Scientist: The target is an anti-sigma factor antagonist from Leptolyngbyaceae: MVSANTTVQVLTPSGILDGTQAEEIRSQVDHALSAGATTLLMDLKDTTFVDSSGLGTLVSVLKKLRAQGGDMFVCSINPQVKMLFELTSMDQVFQIFKDREAFEISQ

The starting minibinder is: SDDEEEEIEAFIEKFLKELRKLVKKKFPSKIKELRKKFIKLVDSDDEDEIFKVIKAFMKILAEAYQAVLKKLKKKS

A model of the two together, with the target as the first chain:
């Protein structure tokens, strides 16, 4: 059995994940996919809040990764973002890790 | 200072607890409905409907935020 050498791209958006960041995130995702990435980690350690455009972007990116046989994961959400994810059911859509280290251990 | 950071963290914890309580009290059926709709839609090609559901969640949260802010300011 060959060990999986999955290429993981990590994105670390900062501040409020909103519509102004959506274009940059989509560009970074397209670049990662063209470079062969199959897994994306959204490391939200520097993200203070996520608005409706940001949530929509996260869902759109997840669907894009899965359409190509990959997946997207999230880590390092603060208490405000955690509550937002729980209320909107994003915690049932994304697999969320405590931090990047927990994600890496799970892979 | 450390005392100020602890007071801010305590306020945030209290605010989030009150917000969760208010959403569950005021919008329990709507939140449950939206969650069902979102989970059904997430696997679909209808991204416009997915975004509409997300906006509906955020509208409820915005209303709840304002109500909790008023409640906490009145107690001071």
């Amino acid at each position: 059995m060959v060990s999986a050498n999955t290429t993981v791209q990590v994105l670390t958006p900062s501040g409020i994940l909103d519509g102004t960041q959506a274009e940059e995130i989509r560009s970074q995702v397209d670049h990662a996919l063209s470079a062969g990435a199959t897994t994306l980690l959204m490391d939200l350690k520097d993200t203070t809040f996520v608005d409706s455009s940001g949530l929509g972007t996260l869902v759109s990116v997840l669907k894009k990764l899965r359409a190509q046989g990959g997946d997207m994961f999230v880590c390092s959400i603060n208490p405000q973002v955690k509550m937002l994810f729980e209320l909107t059911s994003m915690d049932q859509v994304f697999q969320i890790f405590k931090d990047r280290e927990a994600f890496e251990i799970s892979q | 200072s450390d005392d100020e950071e602890e007071e801010i963290e305590a306020f945030i914890e209290k605010f989030l607890k009150e917000l969760r309580k208010l959403v569950k009290k005021k919008f329990p059926s709507k939140i449950k409905e939206l969650r069902k709709k979102f989970i059904k839609l997430v696997d679909s090609d209808d991204e416009d409907e997915i975004f509409k559901v997300i906006k509906a969640f955020m509208k409820i949260l915005a209303e709840a935020y304002q109500a909790v802010l008023k409640k906490l300011k009145k107690k001071s």

Colleague: All structures and binding outcomes here are computational estimates, and none has been measured.

Scientist: In the first round, can the binder mutations I39→L and L61→I be regarded as beneficial?

Colleague: Yes, they are predicted to help, and this design becomes the parent. In helix 2, I39 only grazes target S89, Q92 and V93, whereas L39 settles against Q92. In helix 3, I61 makes firmer contact with target L87. Both stay hydrophobic, so better shape matching may be the reason, though neither can be credited alone.

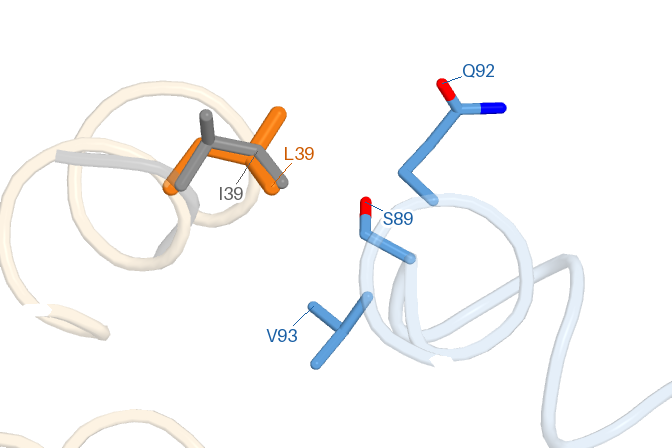
Binder I39→L beside target S89, Q92 and V93, with the old side chain gray, the new one orange and target residues blue. Dashes in these pictures mark polar contacts in a single prediction; the text goes by what most predictions agree on, which may be fewer bonds.

Scientist: After R20→E and I31→F, is the binder expected to attach better?

Colleague: No, it is expected to attach less well, so the parent stays. In helix 1, E20 still touches target M83 but loses arginine's salt bridge to target E86. Placing two negative charges together probably outweighs the closer contact that F31, in helix 2, makes with target L87.

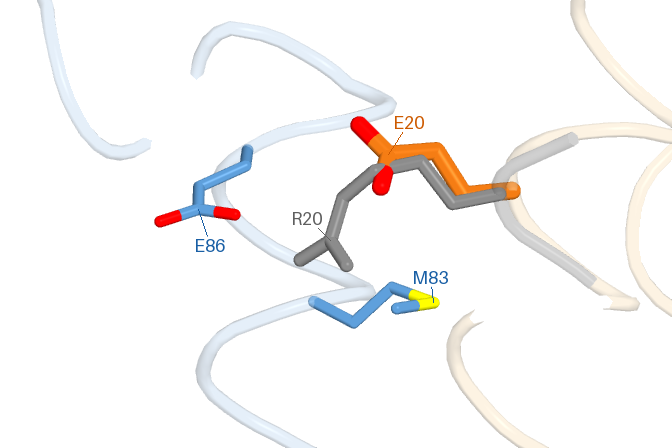
Binder R20→E with target M83 and E86.

Scientist: What consequence do I12→Y, D48→K and F57→M have?

Colleague: Predicted binding is essentially unchanged, and none is kept. Y12 in helix 1 loosens the contact with target Q80, while position 48 has no stable partner either way. In helix 3, M57 keeps phenylalanine's contact with target T88 but not L87. Binder R35 gains contact with target T88 and S89, perhaps offsetting the losses.

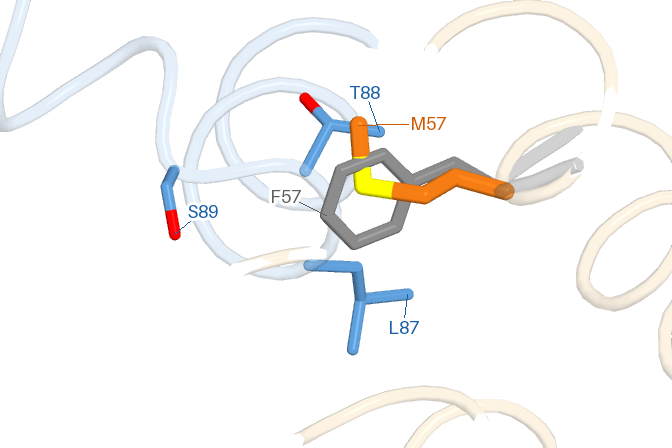
Binder F57→M with target L87, T88 and S89.

Scientist: Do L16→M, D43→Y and I54→N reduce the predicted affinity?

Colleague: Yes, the prediction drops sharply, and the parent stands. I54 in helix 3 rests on target S52, L55 and M90, and polar asparagine loses M90, probably a poor match for that greasy patch. M16 retains leucine's partners, while Y43 in the loop loses a faint touch on target K63. Binder V42 also loses its backbone hydrogen bond to that lysine, so the blame may be shared.

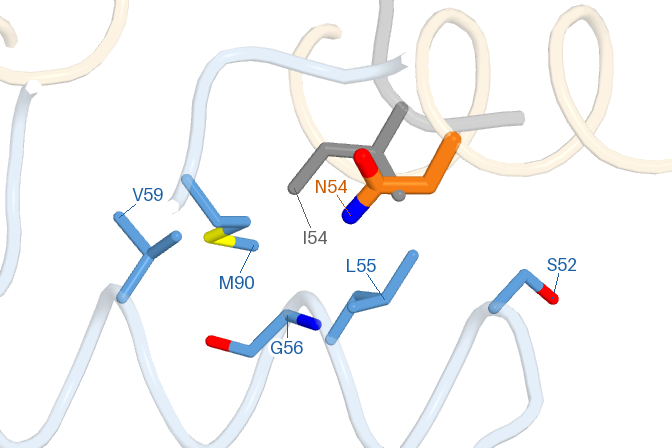
Binder I54→N with target S52, L55, G56, V59 and M90.

Scientist: Are I12→H and M58→T bad news for the binder?

Colleague: Yes, bad news for modelled binding, and both are dropped. From helix 3, M58 spans target F49, D51, S52, L55 and L84, but the shorter threonine reaches only S52. That lost coverage is the likely cause, although H12 also eases away from target Q80.

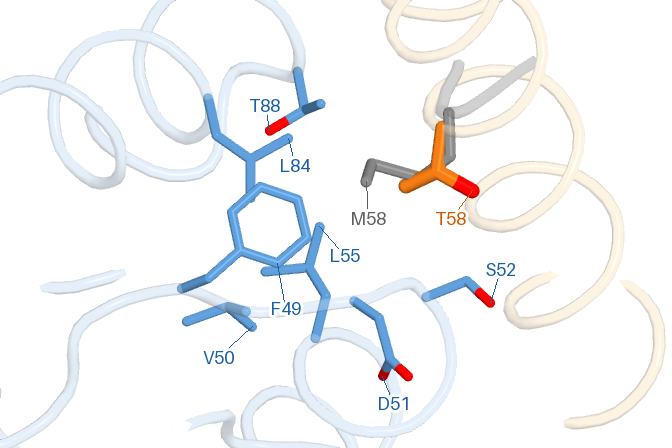
Binder M58→T with target residues including F49, D51, S52, L55 and L84.

Scientist: Is the combination of I12→Q, K25→R and Y65→M favourable or unfavourable?

Colleague: Favourable in the predictions, and all three enter the parent. Q12 only brushes target Q80, where isoleucine sits snugly. Position 25 in helix 1 and position 65 in helix 3 have no consistent target contact before or after. The contacts don't explain this gain.

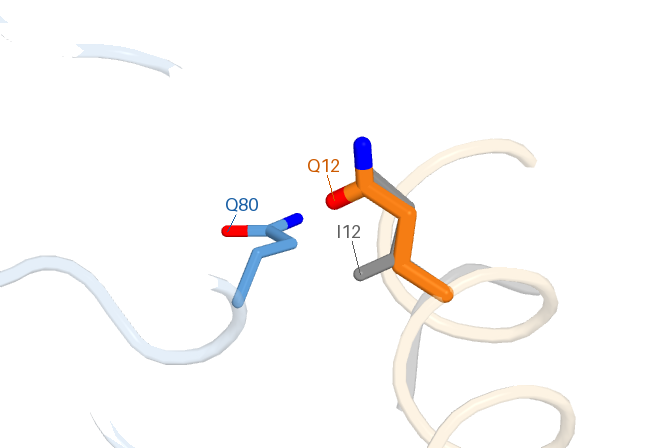
Binder I12→Q with target Q80.

Scientist: Can L19→I with F57→M be considered beneficial?

Colleague: Yes, the pair benefits computed binding and is carried forward. In helix 1, I19 rests against target M83, which the parent's leucine hardly reaches. M57 again keeps target T88 and gives up L87, while binder R35 picks up target L87 and S89. Since F57→M also appears in a neutral round, I19 may matter more, but no variant isolates it.

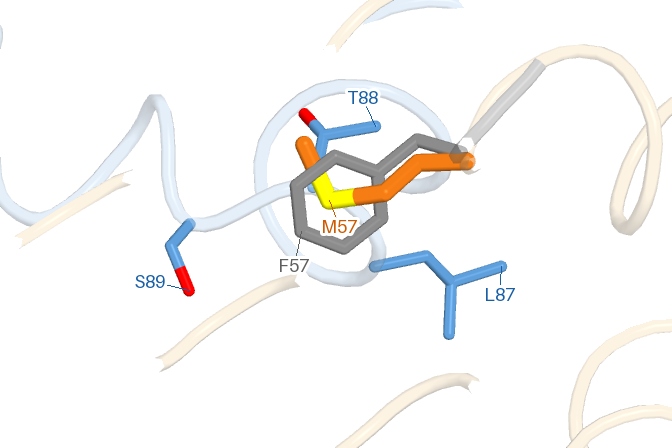
Binder F57→M with target L87, T88 and S89.

Scientist: After I19→L and L39→Q, does the modelled binder attach better?

Colleague: No, it is modelled to attach less well, so neither stays. L19 trades target M83 for L87, and Q39 only skims target S89 and Q92, where leucine lies close. Both positions seem sensitive to fit, though their effects can't be separated here.

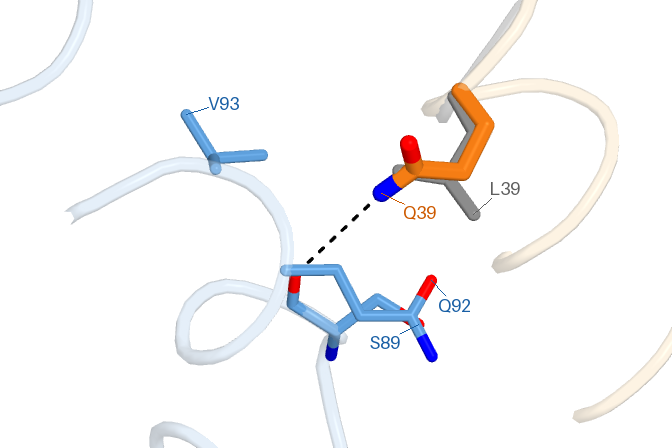
Binder L39→Q with target S89, Q92 and V93.

Scientist: What do I19→N and F51→W do to predicted binding?

Colleague: It is predicted to become much weaker, and the parent is retained. N19 loses target M83, suggesting that an amide suits this hydrophobic partner poorly. In helix 3, F51 grazes target S52 and S53, whereas W51 presses on S53, G56 and T57. Binder K55 meanwhile loses target S52, so the bulkier ring may carry a cost of its own.

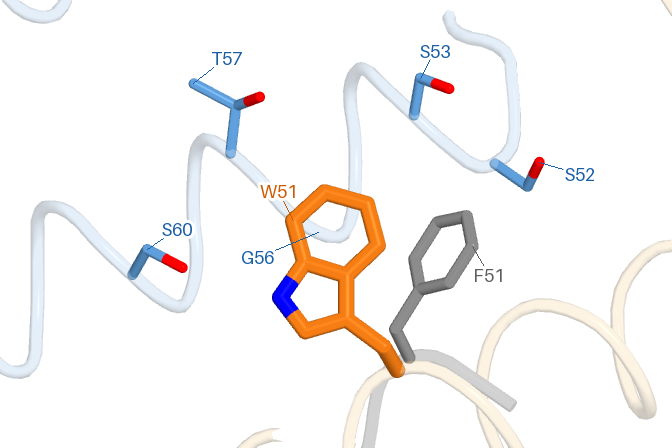
Binder F51→W with target S52, S53, G56, T57 and S60.

Scientist: Do I19→T and A62→I lower the computed affinity?

Colleague: No, computed affinity rises, and both join the parent. T19 keeps the contact with target M83. Threonine branches near the backbone as isoleucine does, so shape may count for more here than hydrophobicity alone. In helix 3, I62 just reaches target F49, which alanine doesn't, and nearby binder M65 now lies against target Q80 and M83.

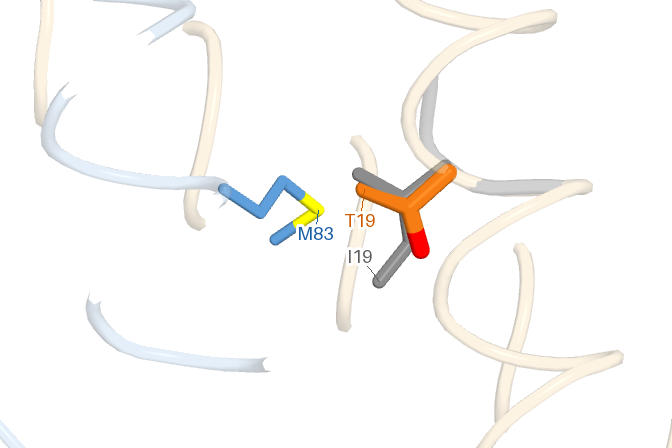
Binder I19→T with target M83.

Scientist: Is V42→D together with I50→E bad news?

Colleague: Yes, the predictions make it bad news, and the pair is discarded. D42 in helix 2 preserves the backbone hydrogen bond to target K63 and the contact with V93. E50 in helix 3 replaces light touches on target V59 and K63 with a salt bridge to K63. The contacts alone don't explain the decline, but drawing charges out of water beside valines may cost more than the bridge returns.

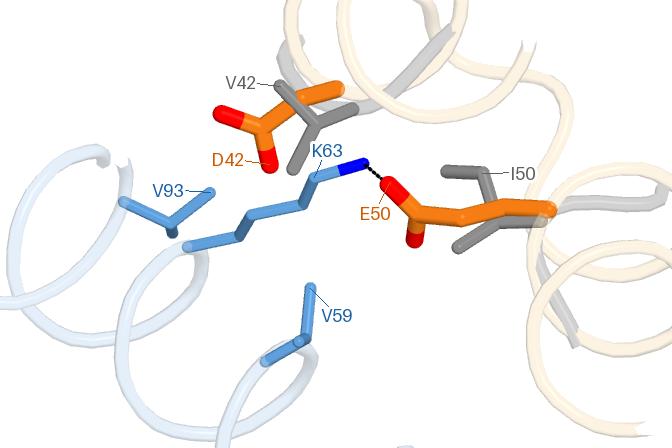
Binder V42→D and I50→E with target V59, K63 and V93.

Scientist: Are E13→D, I31→M and S44→E favourable or unfavourable?

Colleague: Neither; they look neutral for predicted binding and aren't adopted. Loop position 44 bonds to target K63 through its backbone, which glutamate supplies just as serine does. Position 13 stays off the target, and position 31 still only brushes target L87. A new hydrogen bond from binder E47 to target S60 brings no evident net gain.

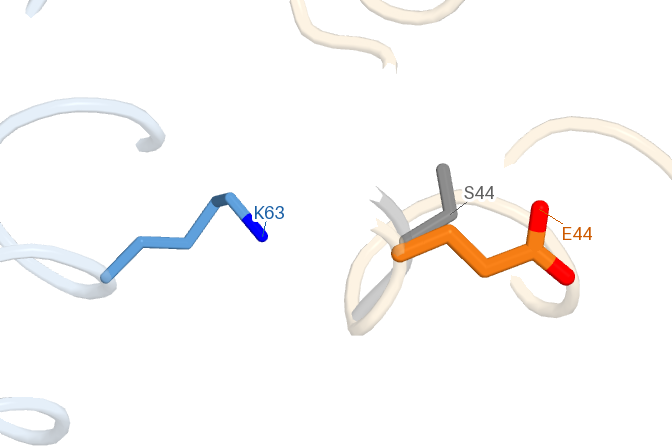
Binder S44→E with target K63.

Scientist: Can K55→E and K74→A be counted as beneficial?

Colleague: No, they are predicted to be inconsequential, so the parent stays. Both lie in helix 3. Position 55 leans on target S52 with either charge, plausibly because serine is uncharged, and position 74 has no lasting target contact.

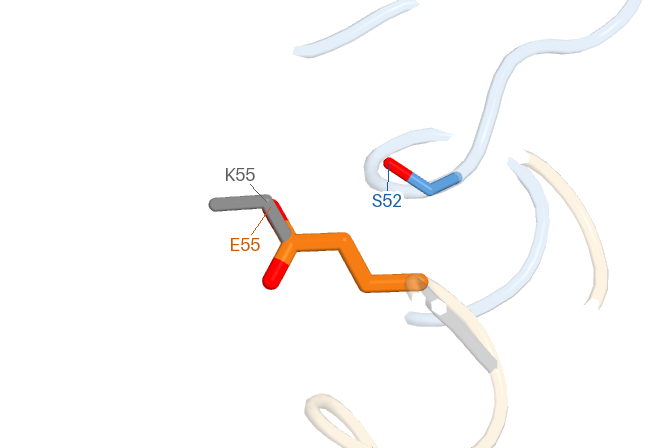
Binder K55→E with target S52.

Scientist: With I54→N and M57→F, is the binder expected to attach better?

Colleague: No, poorer attachment is expected, and neither is kept. F57 touches target T88 as methionine does. N54 again loses target M90, and binder V42 again loses its bond to target K63. Seeing this alongside different mutations strengthens the inference that position 54 needs a hydrophobic side chain.

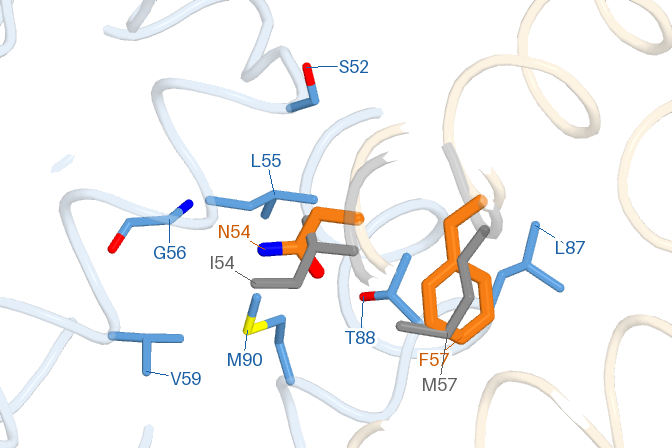
Binder I54→N and M57→F with target residues including S52, L55, T88 and M90.

Scientist: What consequence follows from I50→L and K55→E?

Colleague: None to speak of in computed binding, and the parent is unchanged. Leucine skims target V59 and K63 as isoleucine does, keeping the same chemistry there. E55 still meets target S52, although binder F51 slips away from it.

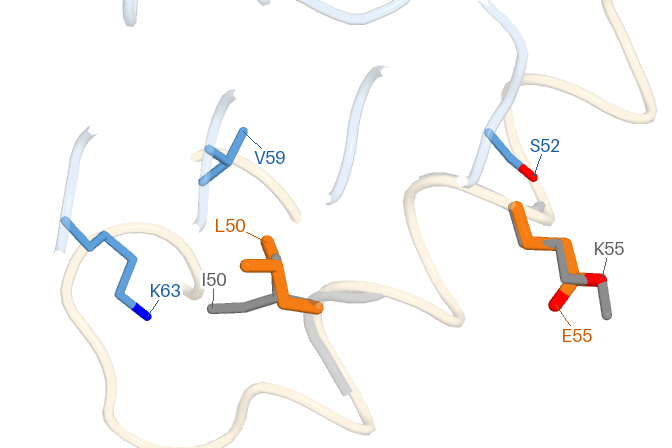
Binder I50→L and K55→E with target S52, V59 and K63.

Scientist: Do E13→D, K14→R and K32→E reduce the predicted affinity?

Colleague: No, they leave the prediction about as it is, and aren't retained. These positions in helices 1 and 2 have no steady partner on the target, before or after. Binder R35 merely swaps a hydrogen bond with the target's L87 backbone for one with S89.

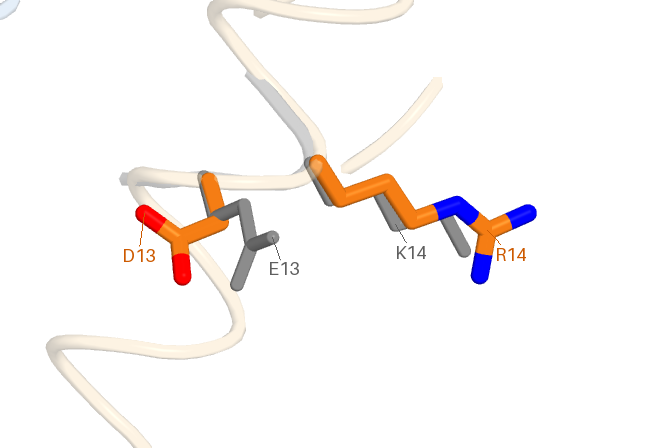
Binder E13→D and K14→R, with no target residue close enough to draw.

Scientist: Are R35→K and E47→W bad news?

Colleague: Neither good nor bad for modelled binding, so the parent stands. In helix 2, lysine can still donate a hydrogen bond, now to the backbone of target E86 instead of L87, though it loses T88. In helix 3, E47 grazes target S60 and K63, while W47 lies on V59 and S60. Binder F38 loses target V59, so one contact may simply replace another.

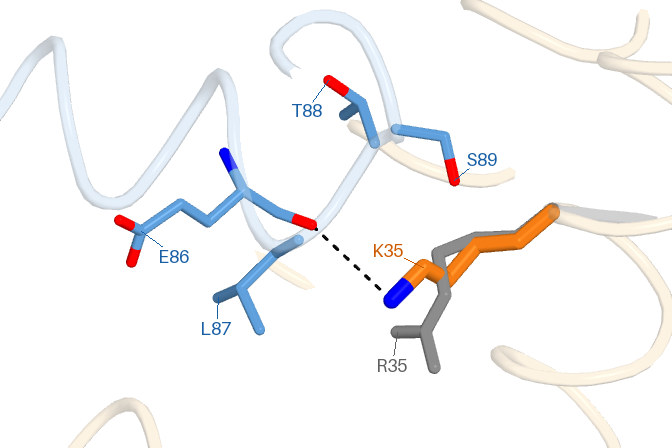
Binder R35→K with target E86, L87, T88 and S89.

Scientist: Which design comes out best overall?

Colleague: The one carrying I12→Q, L19→T, K25→R, I39→L, F57→M, L61→I, A62→I and Y65→M. It is predicted to bind far better than the start, with a confidently modelled interface.

Its sequence is: SDDEEEEIEAFQEKFLKETRKLVKRKFPSKIKELRKKFLKLVDSDDEDEIFKVIKAMMKIIIEAMQAVLKKLKKKS

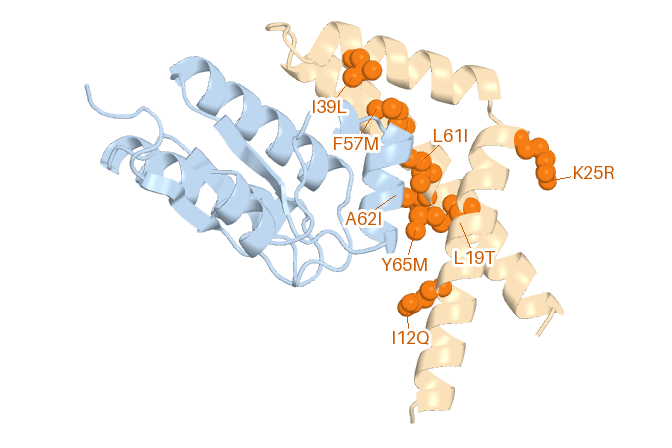
The final complex, with the target pale blue, the binder pale orange and side chains that differ from the start as orange spheres.

Scientist: So what does this target want from a binder?

Colleague: The predictions favour a hydrophobic centre, with binder I54 on target L55 and M90, and a long M58 reaching target D51, S52, L55 and L84. Around it, binder F38 covers target V59, M90 and V93, and binder L39 meets target S89 and Q92. Binder M57 and I61 lie on target T88 and L87, and binder M65 on target F49, Q80 and M83.

On target M83, they favour binder L16 with a compact, branched threonine or isoleucine at 19, and a positive R20 that also pairs with target E86. Arginine or lysine at binder 35 can bond to the target backbone, while the binder backbone at 42 and 44 holds target K63.

They disfavour asparagine at binder 19 or 54, glutamate at 20, glutamine at 39, a short threonine at 58, and paired acids at 42 and 50. Each of these is an inference from mutations made in groups. Adding a salt bridge or a larger ring does not by itself ensure better predicted binding.